Engineer: The target is S-adenosylmethionine decarboxylase proenzyme from Eubacteriales.

Target sequence: MKYSGYHLVIDLFGCNFDQLENTEYIIEMLKKLARALDTKIVAKAFHKFHPQGFSGALIISESHITIHTWPEDAYIGIDIFTCSKCFDPRKIVAYLKENLIFKKVEIKEILRGKID

Starting antibody Fv: VH: QVQLVESGGGVVQPGRSLRLSCAASGFTFSNGGIHWVRQAPGKGLEWVAVMYLKQNYTDYVDSVKGRFTISRDNSKNTLYLQMNRLRAEDTAVYYCARESWVEEPGPDYTSYYNEIVWGQGTTVTVSS VL: DIQMTQSPSSLSASVGDRVTITCRASQGIRYFLGWYQQKPGKAPKRLIYAADKLESGVPSRFSGSGSGTEFTLTISSVQPEDFVTYYCLQDLYIRWTFGGGTKVEIK

Predicted structure:
């Protein structure tokens, strides 16, 4: 069975407020994540909300990575969409553990665009 | 066989210093937070401080800020709590506690939740 | 800082009684609530994590419930070894907060 895309939906709970408020840190973390997934960044868009919170999107050669932070809820949502199933969720968790303070992570895989 | 062992407690006069150690065995300090929790005689548990090792991030309860400092020695796999200008109210059993992640089965994919491992405690008595 | 209000501070029970202990958080902590048992002279032992999940090796008479701001530890039929002190802990945030404790005493 084939699919056009693979979508990882990642929820991080118990995140550190100071990290989430540091927009520059979050942007650099996203860029490093893209490089850790062996993909090329082709475009980016970022928006900082008031009084806090951040949304970011990287267009990568494999499709995209997006993030939204809720510092007041100690929560981050990350989406990774790829045109092939080449990402190991365990590799992503290992990377997140190295870069972010959090108490729990949940990752779900959603298959997109059934071909057969 | 993950174990934490605290040491360095003792009896000291007010205004003096002590350094507590939290030594790890069965794992290497790399990720997660190491917390210090204390319990005064006949009292409840009080959070004191934390260090998140990979992020080199520390935080302290307000009553010890400026007096207590967490540091680490990676070569000895040990975390330290330097306690300066000790007061009678710092008298307590001091525990270290480590957060780590444990994989939990989920309906769609693996989730990770923290496990907490406690040491046995070391006693600090501050009295004249 | 988040406050955890634990009640009662003590209670008396007979062996076989149902015991209920509550914790209220000053703001939402989702399900990041643990219940701990502490015997005199010992380190705290976690019984319940994530509000309602039983730690491995903990007897099934212990159960937890609640989410958000209101949480309950229940001992369905208290045993002689259960007459000790219990604490709740919120660990959603970096600064942990314990409840004040509940001493369960034999009647």
């Amino acid at each position: 069975m084939k699919y056009s895309g693979y979508h990882l939906v990642i929820d991080l709970f118990g995140c550190n407020f100071d990290q989430l408020e540091n927009t520059e840190y979050i942007i650099e973390m996203l860029k490093k994540l893209a490089r850790a997934l062996d993909t090329k960044i082709v475009a980016k868009a970022f928006h900082k909300f008031h009084p806090q919170g951040f949304s970011g999107a990287l267009i990568i050669s494999e499709s995209h990575i997006t993030i939204h932070t809720w510092p007041e809820d100690a929560y981050i949502g990350i989406d990774i969409f790829t045109c092939s199933k080449c990402f190991d969720p365990r590799k992503i968790v290992a990377y997140l553990k190295e870069n972010l303070i959090f108490k729990k992570v949940e990752i779900k895989e959603i298959l997109r665009g059934k071909i057969d | 066989q993950v174990q934490l062992v605290e040491s360095g407690g003792g009896v000291v006069q007010p205004g003096r210093s002590l350094r507590l150690s939290c030594a790890a065995s069965g794992f290497t300090f790399s990720n997660g937070g190491i917390h210090w929790v204390r319990q005064a005689p006949g009292k409840g548990l009080e959070w004191v401080a934390v260090m998140y090792l990979k992020q080199n991030y520390t935080d302290y309860v307000d009553s010890v800020k400026g007096r207590f400092t967490i540091s680490r020695d990676n070569s000895k796999n040990t975390l330290y709590l330097q306690m300066n200008r000790l007061r009678a109210e710092d008298t307590a059993v001091y525990y270290c506690a480590r957060e780590s992640w444990v994989e939990e089965p989920g309906p769609d994919y693996t989730s990770y939740y923290n496990e907490i491992v406690w040491g046995q405690g070391t006693t600090v008595t501050v009295s004249s | 800082d988040i406050q955890m209000t634990q009640s009662p501070s003590s209670l008396s029970a007979s062996v076989g009684d149902r015991v209920t202990i509550t914790c209220r958080a000053s703001q939402g902590i989702r399900y990041f609530l643990g219940w701990y048992q502490q015997k005199p002279g010992k380190a705290p032992k976690r019984l319940i994590y994530a509000a309602d999940k039983l730690e491995s090796g903990v007897p099934s008479r212990f159960s937890g419930s609640g989410s958000g701001t209101e949480f309950t530890l229940t001992i369905s039929s208290v045993q002689p070894e259960d007459f000790v002190t219990y604490y709740c802990l919120q660990d959603l945030y970096i600064r942990w907060t314990f409840g004040g404790g509940t001493k369960v005493e034999i009647k």

Analyst: All structures and binding effects here come from computation, not measurement.

Engineer: Numbering each chain sequentially, with H: for heavy, L: for light and no prefix for the target, what does phenylalanine in place of H:Tyr57 do?

Analyst: It is predicted to impair binding. This CDR-H2 tyrosine rests against Asn16 and Ile101 and hydrogen-bonds to Asp18. Phenylalanine keeps the ring but lacks the hydroxyl, which suggests that the bond to Asp18 matters. The mutant cannot be placed reliably, though, so its own contacts are uncertain. The starting sequence remains the working design.

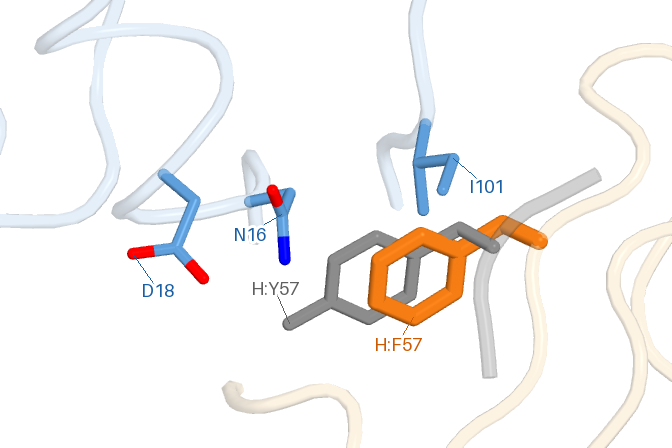
Phenylalanine (orange) in place of H:Tyr57 (gray), with target residues Asn16, Asp18 and Ile101 in blue. Throughout, dashed lines are the polar contacts of just the one model drawn; some don't hold up in repeat predictions, and the text doesn't count them.

Engineer: What about tyrosine in place of L:Trp96?

Analyst: That ranks better and becomes the working design. Both side chains only graze Lys103 from CDR-L3, so direct contact doesn't explain the gain. Elsewhere, H:Asn114 gains a hydrogen bond to the Phe102 backbone, while H:Tyr109 loses contact with Ile107 and L:Phe32 with Lys103. The smaller ring may let neighbouring loops settle differently.

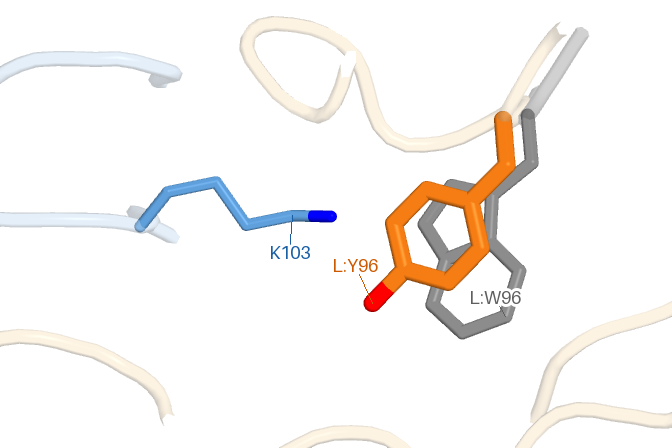
Tyrosine in place of L:Trp96, with the target's Lys103.

Engineer: And glutamate in place of H:Tyr109?

Analyst: The mutant is far less likely to bind, by the model, and is dropped. In the working design, this CDR-H3 tyrosine lies against Glu106 and Lys108 on a target strand. Glutamate gives up the broad ring and could be repelled by Glu106, even with a lysine nearby. That is only an inference, since the mutant has no dependable bound structure.

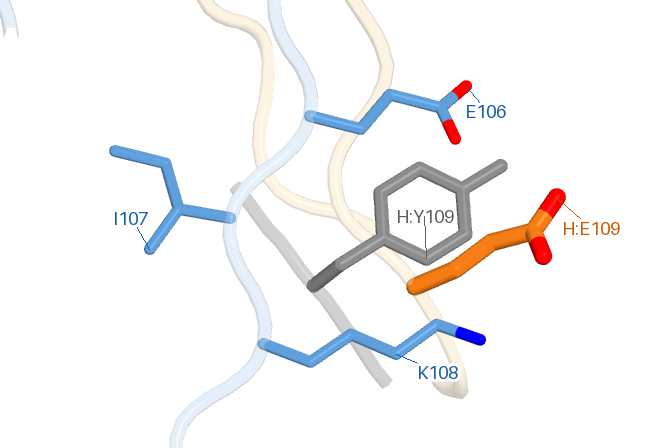
Glutamate in place of H:Tyr109, overlaid on the earlier design's pose, with target residues Glu106, Ile107 and Lys108.

Engineer: How does aspartate in place of H:Glu103 fare?

Analyst: It ranks about the same, so glutamate stays. The original CDR-H3 side chain hardly reaches Arg90, whereas the shorter aspartate forms a salt bridge with Lys97 on a target helix. H:Asp108 picks up Lys108, and H:Tyr109 trades Glu106 for Arg90 and Val93, but packing is lost between H:Lys54 and Glu98 and between H:Glu99 and Lys103. The gains and losses may simply cancel.

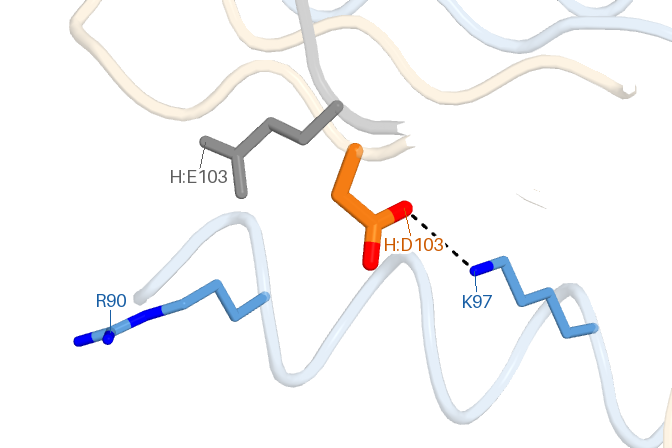
Aspartate in place of H:Glu103, with target residues Arg90 and Lys97.

Engineer: What happens with leucine in place of L:Phe32?

Analyst: The modelled interaction gets weaker, and phenylalanine is kept. Its ring in CDR-L1 touches both Phe13 and Lys104, while leucine reaches only Phe13. H:Glu99 also stops packing against Lys103, although H:Trp101 gains Lys104 and L:Leu92 gains Ala74. A flat aromatic face probably spans the target's ring and the lysine's hydrocarbon stem better than a branched side chain does.

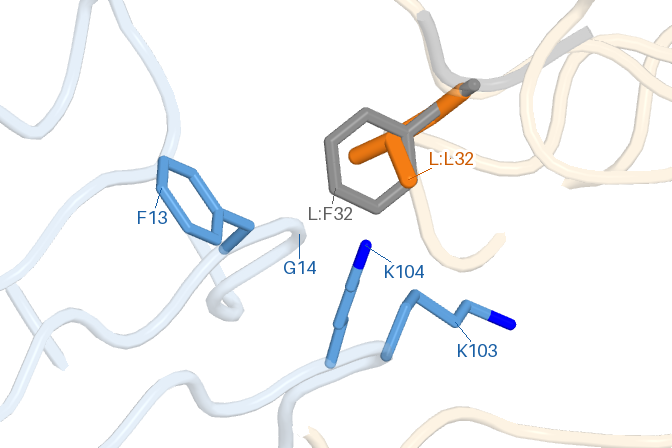
Leucine in place of L:Phe32, with target residues Phe13, Gly14, Lys103 and Lys104.

Engineer: Suppose there is asparagine in place of H:Tyr57, together with asparagine in place of L:Ile94?

Analyst: The pair ranks worse, and neither mutation is carried forward. In the working design, H:Tyr57 hydrogen-bonds to Asn16 and Asp18 and leans on Asn16 and Ile101; asparagine keeps only the Ile101 contact. In CDR-L3, L:Ile94 also sits against Asn16 and Ile101, whereas its replacement merely skims that area. H:Tyr52 gains a hydrogen bond to Lys103, and H:Gln55 loses its packing with Leu100. Small polar side chains seem to cover this loop patch poorly, but the effects of the two mutations cannot be separated.

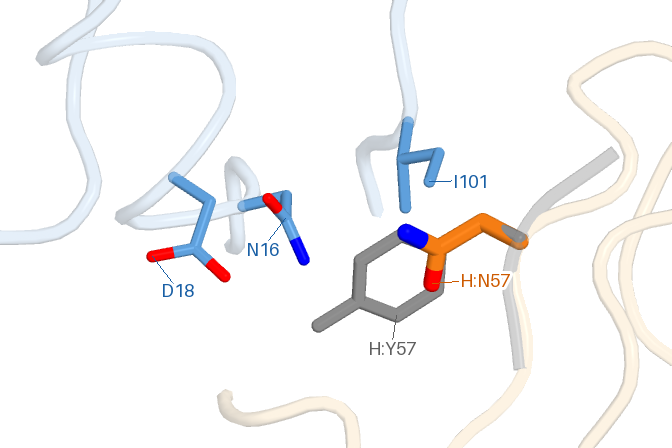
Asparagine in place of H:Tyr57, with target residues Asn16, Asp18 and Ile101.

Engineer: What does aspartate in place of L:Tyr96 give?

Analyst: A mutant that is less likely to bind, by the model, so tyrosine stays. Aspartate turns a marginal contact with Lys103 into a salt bridge. However, H:Glu99 stops packing against that lysine, H:Gln55 stops packing against Leu100, and H:Asn114 loses its bond to the Phe102 backbone. Perhaps the tyrosine ring supports the surrounding loops, or the new charge costs more in lost hydration than the salt bridge repays.

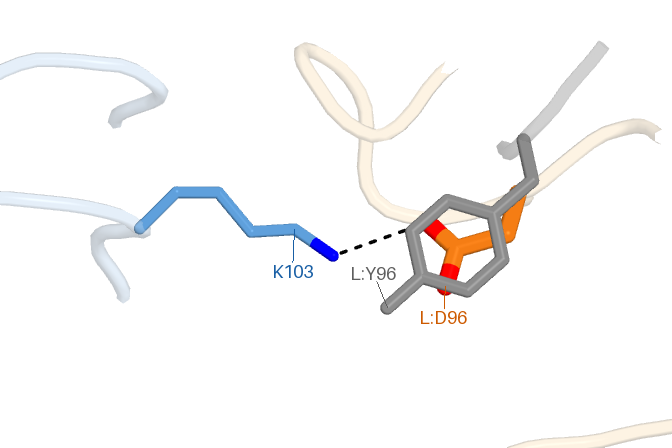
Aspartate in place of L:Tyr96, with the target's Lys103.

Engineer: How about tryptophan in place of H:Tyr52, plus asparagine in place of H:Tyr113?

Analyst: Together they are predicted to impair binding severely, and both are discarded. Tryptophan in CDR-H2 meets Ile101 as tyrosine does. In CDR-H3, H:Tyr113 lies along Lys104, but asparagine only brushes Lys103 and Lys104. H:Tyr57 also loses its hold on Asn16, and H:Asn114 its bond to Phe102, while L:Phe32 gains Lys103 and L:Leu92 gains Ala74. The cause could be the missing ring over Lys104, crowding by tryptophan, or both.

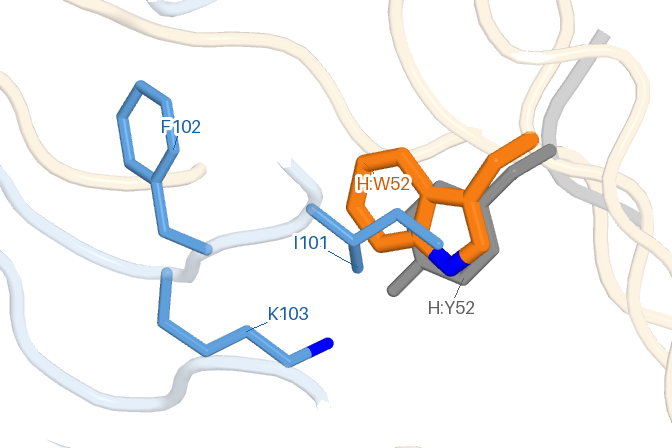
Tryptophan in place of H:Tyr52, with target residues Ile101, Phe102 and Lys103.

Engineer: And histidine in place of H:Tyr52, plus tyrosine in place of L:Leu92?

Analyst: The modelled interaction gets stronger, and both mutations enter the working design. Histidine preserves the Ile101 contact. In CDR-L3, leucine touches only Gly14, whereas tyrosine spreads over Phe13, Gly14 and Ala74 and hydrogen-bonds to the backbone of Asp73 and Ala74. L:Phe32 regains Lys103, though H:Lys54 lets go of Glu98 and H:Gln55 of Leu100. A ring tipped with a hydroxyl plausibly suits this mix of nonpolar surface and exposed backbone, but neither mutation appears alone, so the credit belongs to the pair.

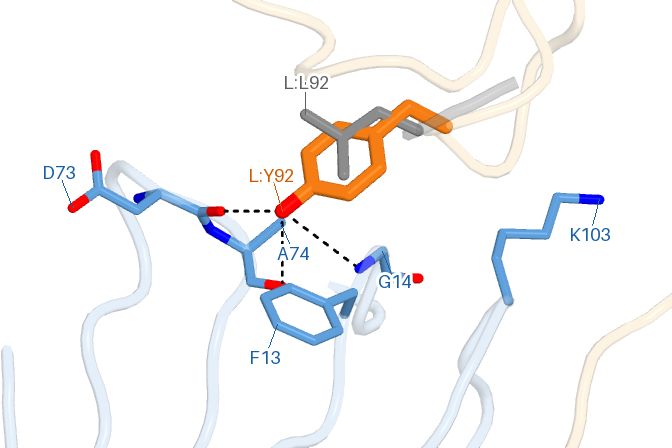
Tyrosine in place of L:Leu92, with target residues Phe13, Gly14, Asp73, Ala74 and Lys103.

Engineer: What is the effect of leucine in place of H:Asn114?

Analyst: By the model, this mutant is more likely to bind, and it becomes the working design. The CDR-H3 position keeps its backbone-to-backbone hydrogen bond with Lys103. Leucine gives up asparagine's bond to the Phe102 backbone and instead nestles against Lys103, whose long stem may favor a nonpolar neighbour. Changes elsewhere could contribute too: H:Gln55 recovers its bond and packing with Leu100, and H:Tyr112 gains Lys97, although L:Tyr31 loses a hydrogen bond to Glu106.

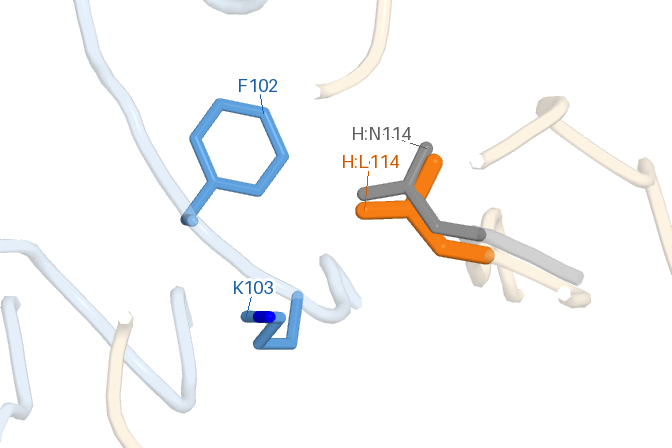
Leucine in place of H:Asn114, with target residues Phe102 and Lys103.

Engineer: At the same position, what about arginine in place of H:Leu114?

Analyst: It ranks worse, so leucine is retained. Arginine keeps the backbone bond and packing with Lys103 and even restores a bond to the Phe102 backbone, so its own contacts don't account for the result. Elsewhere, H:Trp101 loses Lys103 and H:Gln55 loses its bond to Leu100. A long, positive side chain beside the target's lysine may repel it or displace its other partners.

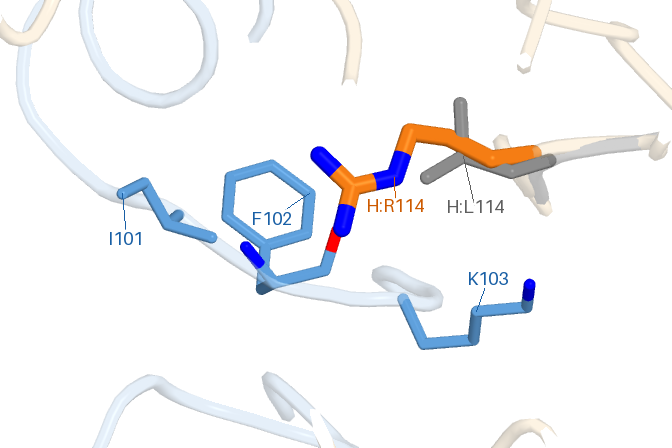
Arginine in place of H:Leu114, with target residues Ile101, Phe102 and Lys103.

Engineer: What follows from asparagine in place of H:Asp108, along with aspartate in place of L:Tyr31?

Analyst: Predicted binding is essentially unchanged, and neither is adopted. The CDR-H3 position stays peripheral, with aspartate grazing Lys108 and asparagine grazing Lys108 and Glu109. In CDR-L1, tyrosine's hydrogen bond to Lys104 disappears and aspartate finds no lasting partner, while the backbone of L:Tyr93 gains a bond to Lys103. The lost bond may be dispensable, or offset by the other changes.

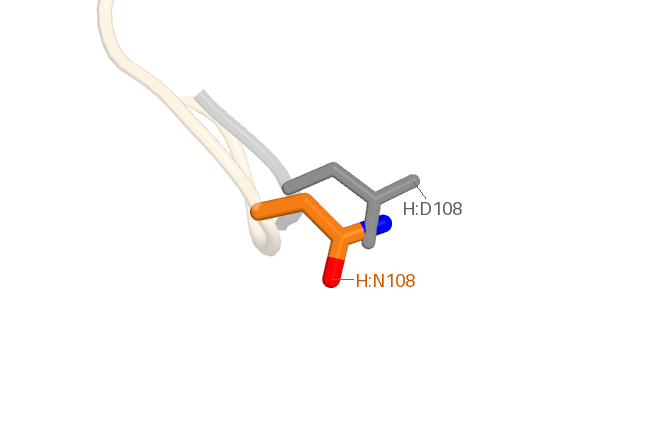
Asparagine in place of H:Asp108, with no target residue near enough to be drawn.

Engineer: How does proline in place of H:Leu114 do?

Analyst: The modelled interaction gets much weaker, and leucine stays. Both the backbone bond and the packing with Lys103 give way to a glancing contact, and H:Tyr112 loses Lys97. Proline has no backbone amide hydrogen to donate and restricts the shape of the chain, so it probably disrupts the pairing with the target strand that asparagine, leucine and arginine all maintain.

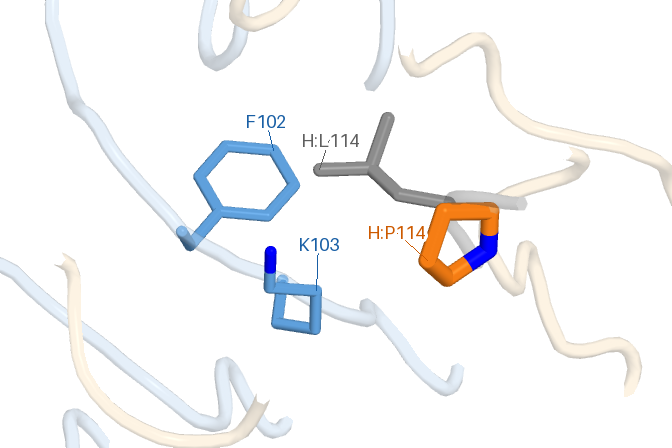
Proline in place of H:Leu114, with target residues Phe102 and Lys103.

Engineer: And leucine in place of H:Gly106?

Analyst: It ranks about level with the working design, which keeps its glycine. Neither residue makes a sustained contact with the target from this part of CDR-H3, so the added hydrophobic side chain apparently has nothing there to cover.

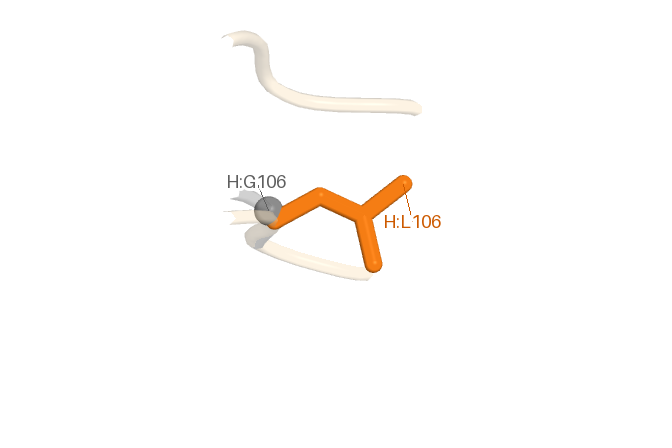
Leucine in place of H:Gly106, with no target residue close enough to show.

Engineer: Which design is best overall?

Analyst: The one with tyrosine in place of L:Trp96, histidine in place of H:Tyr52, tyrosine in place of L:Leu92 and leucine in place of H:Asn114. It ranks far better than the start, and its interface is predicted with confidence.

Final sequence: VH: QVQLVESGGGVVQPGRSLRLSCAASGFTFSNGGIHWVRQAPGKGLEWVAVMHLKQNYTDYVDSVKGRFTISRDNSKNTLYLQMNRLRAEDTAVYYCARESWVEEPGPDYTSYYLEIVWGQGTTVTVSS VL: DIQMTQSPSSLSASVGDRVTITCRASQGIRYFLGWYQQKPGKAPKRLIYAADKLESGVPSRFSGSGSGTEFTLTISSVQPEDFVTYYCLQDYYIRYTFGGGTKVEIK

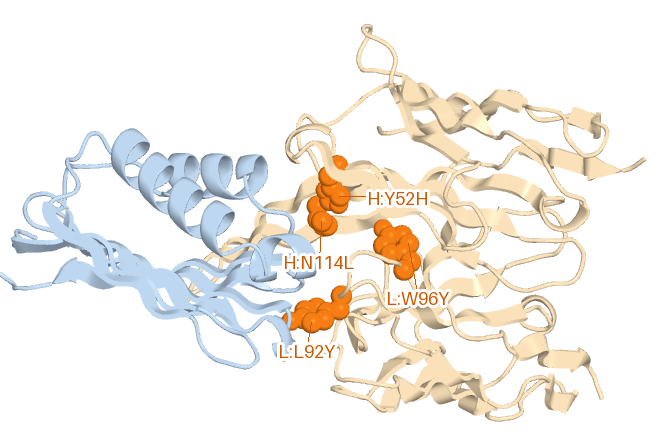
The whole final complex, with the target in pale blue, the binder in pale orange and the side chains that differ from the start as orange spheres.

Engineer: So what does this target want from a binder?

Analyst: The predictions favor a CDR-H3 that pairs with the target strand, backbone to backbone: H:Leu114 with Lys103, H:Tyr112 with Val105 and H:Thr110 with Ile107. Although that strand is rich in lysine, it is largely covered by aromatic and nonpolar side chains, with H:Glu99 supplying a salt bridge to Lys103. The mutants support rings at H:Tyr109 and L:Phe32 and leucine at H:114, while H:Trp101 and H:Tyr113 make similar contacts but are not tested alone.

Beside the strand, the model prefers H:Tyr57, with both ring and hydroxyl, at Asn16, Asp18 and Ile101. It also favors L:Tyr92 over Phe13, Gly14 and Ala74 in combination with H:His52, and tyrosine at L:96 despite little direct contact.

The predictions argue against proline or arginine at H:114, acids at H:109 or L:96, and replacing both H:Tyr57 and L:Ile94 with asparagine. They also disfavor tryptophan at H:52 combined with asparagine at H:113. An added salt bridge or hydrogen bond does not guarantee a better rank, so each is best weighed against the contacts lost around it.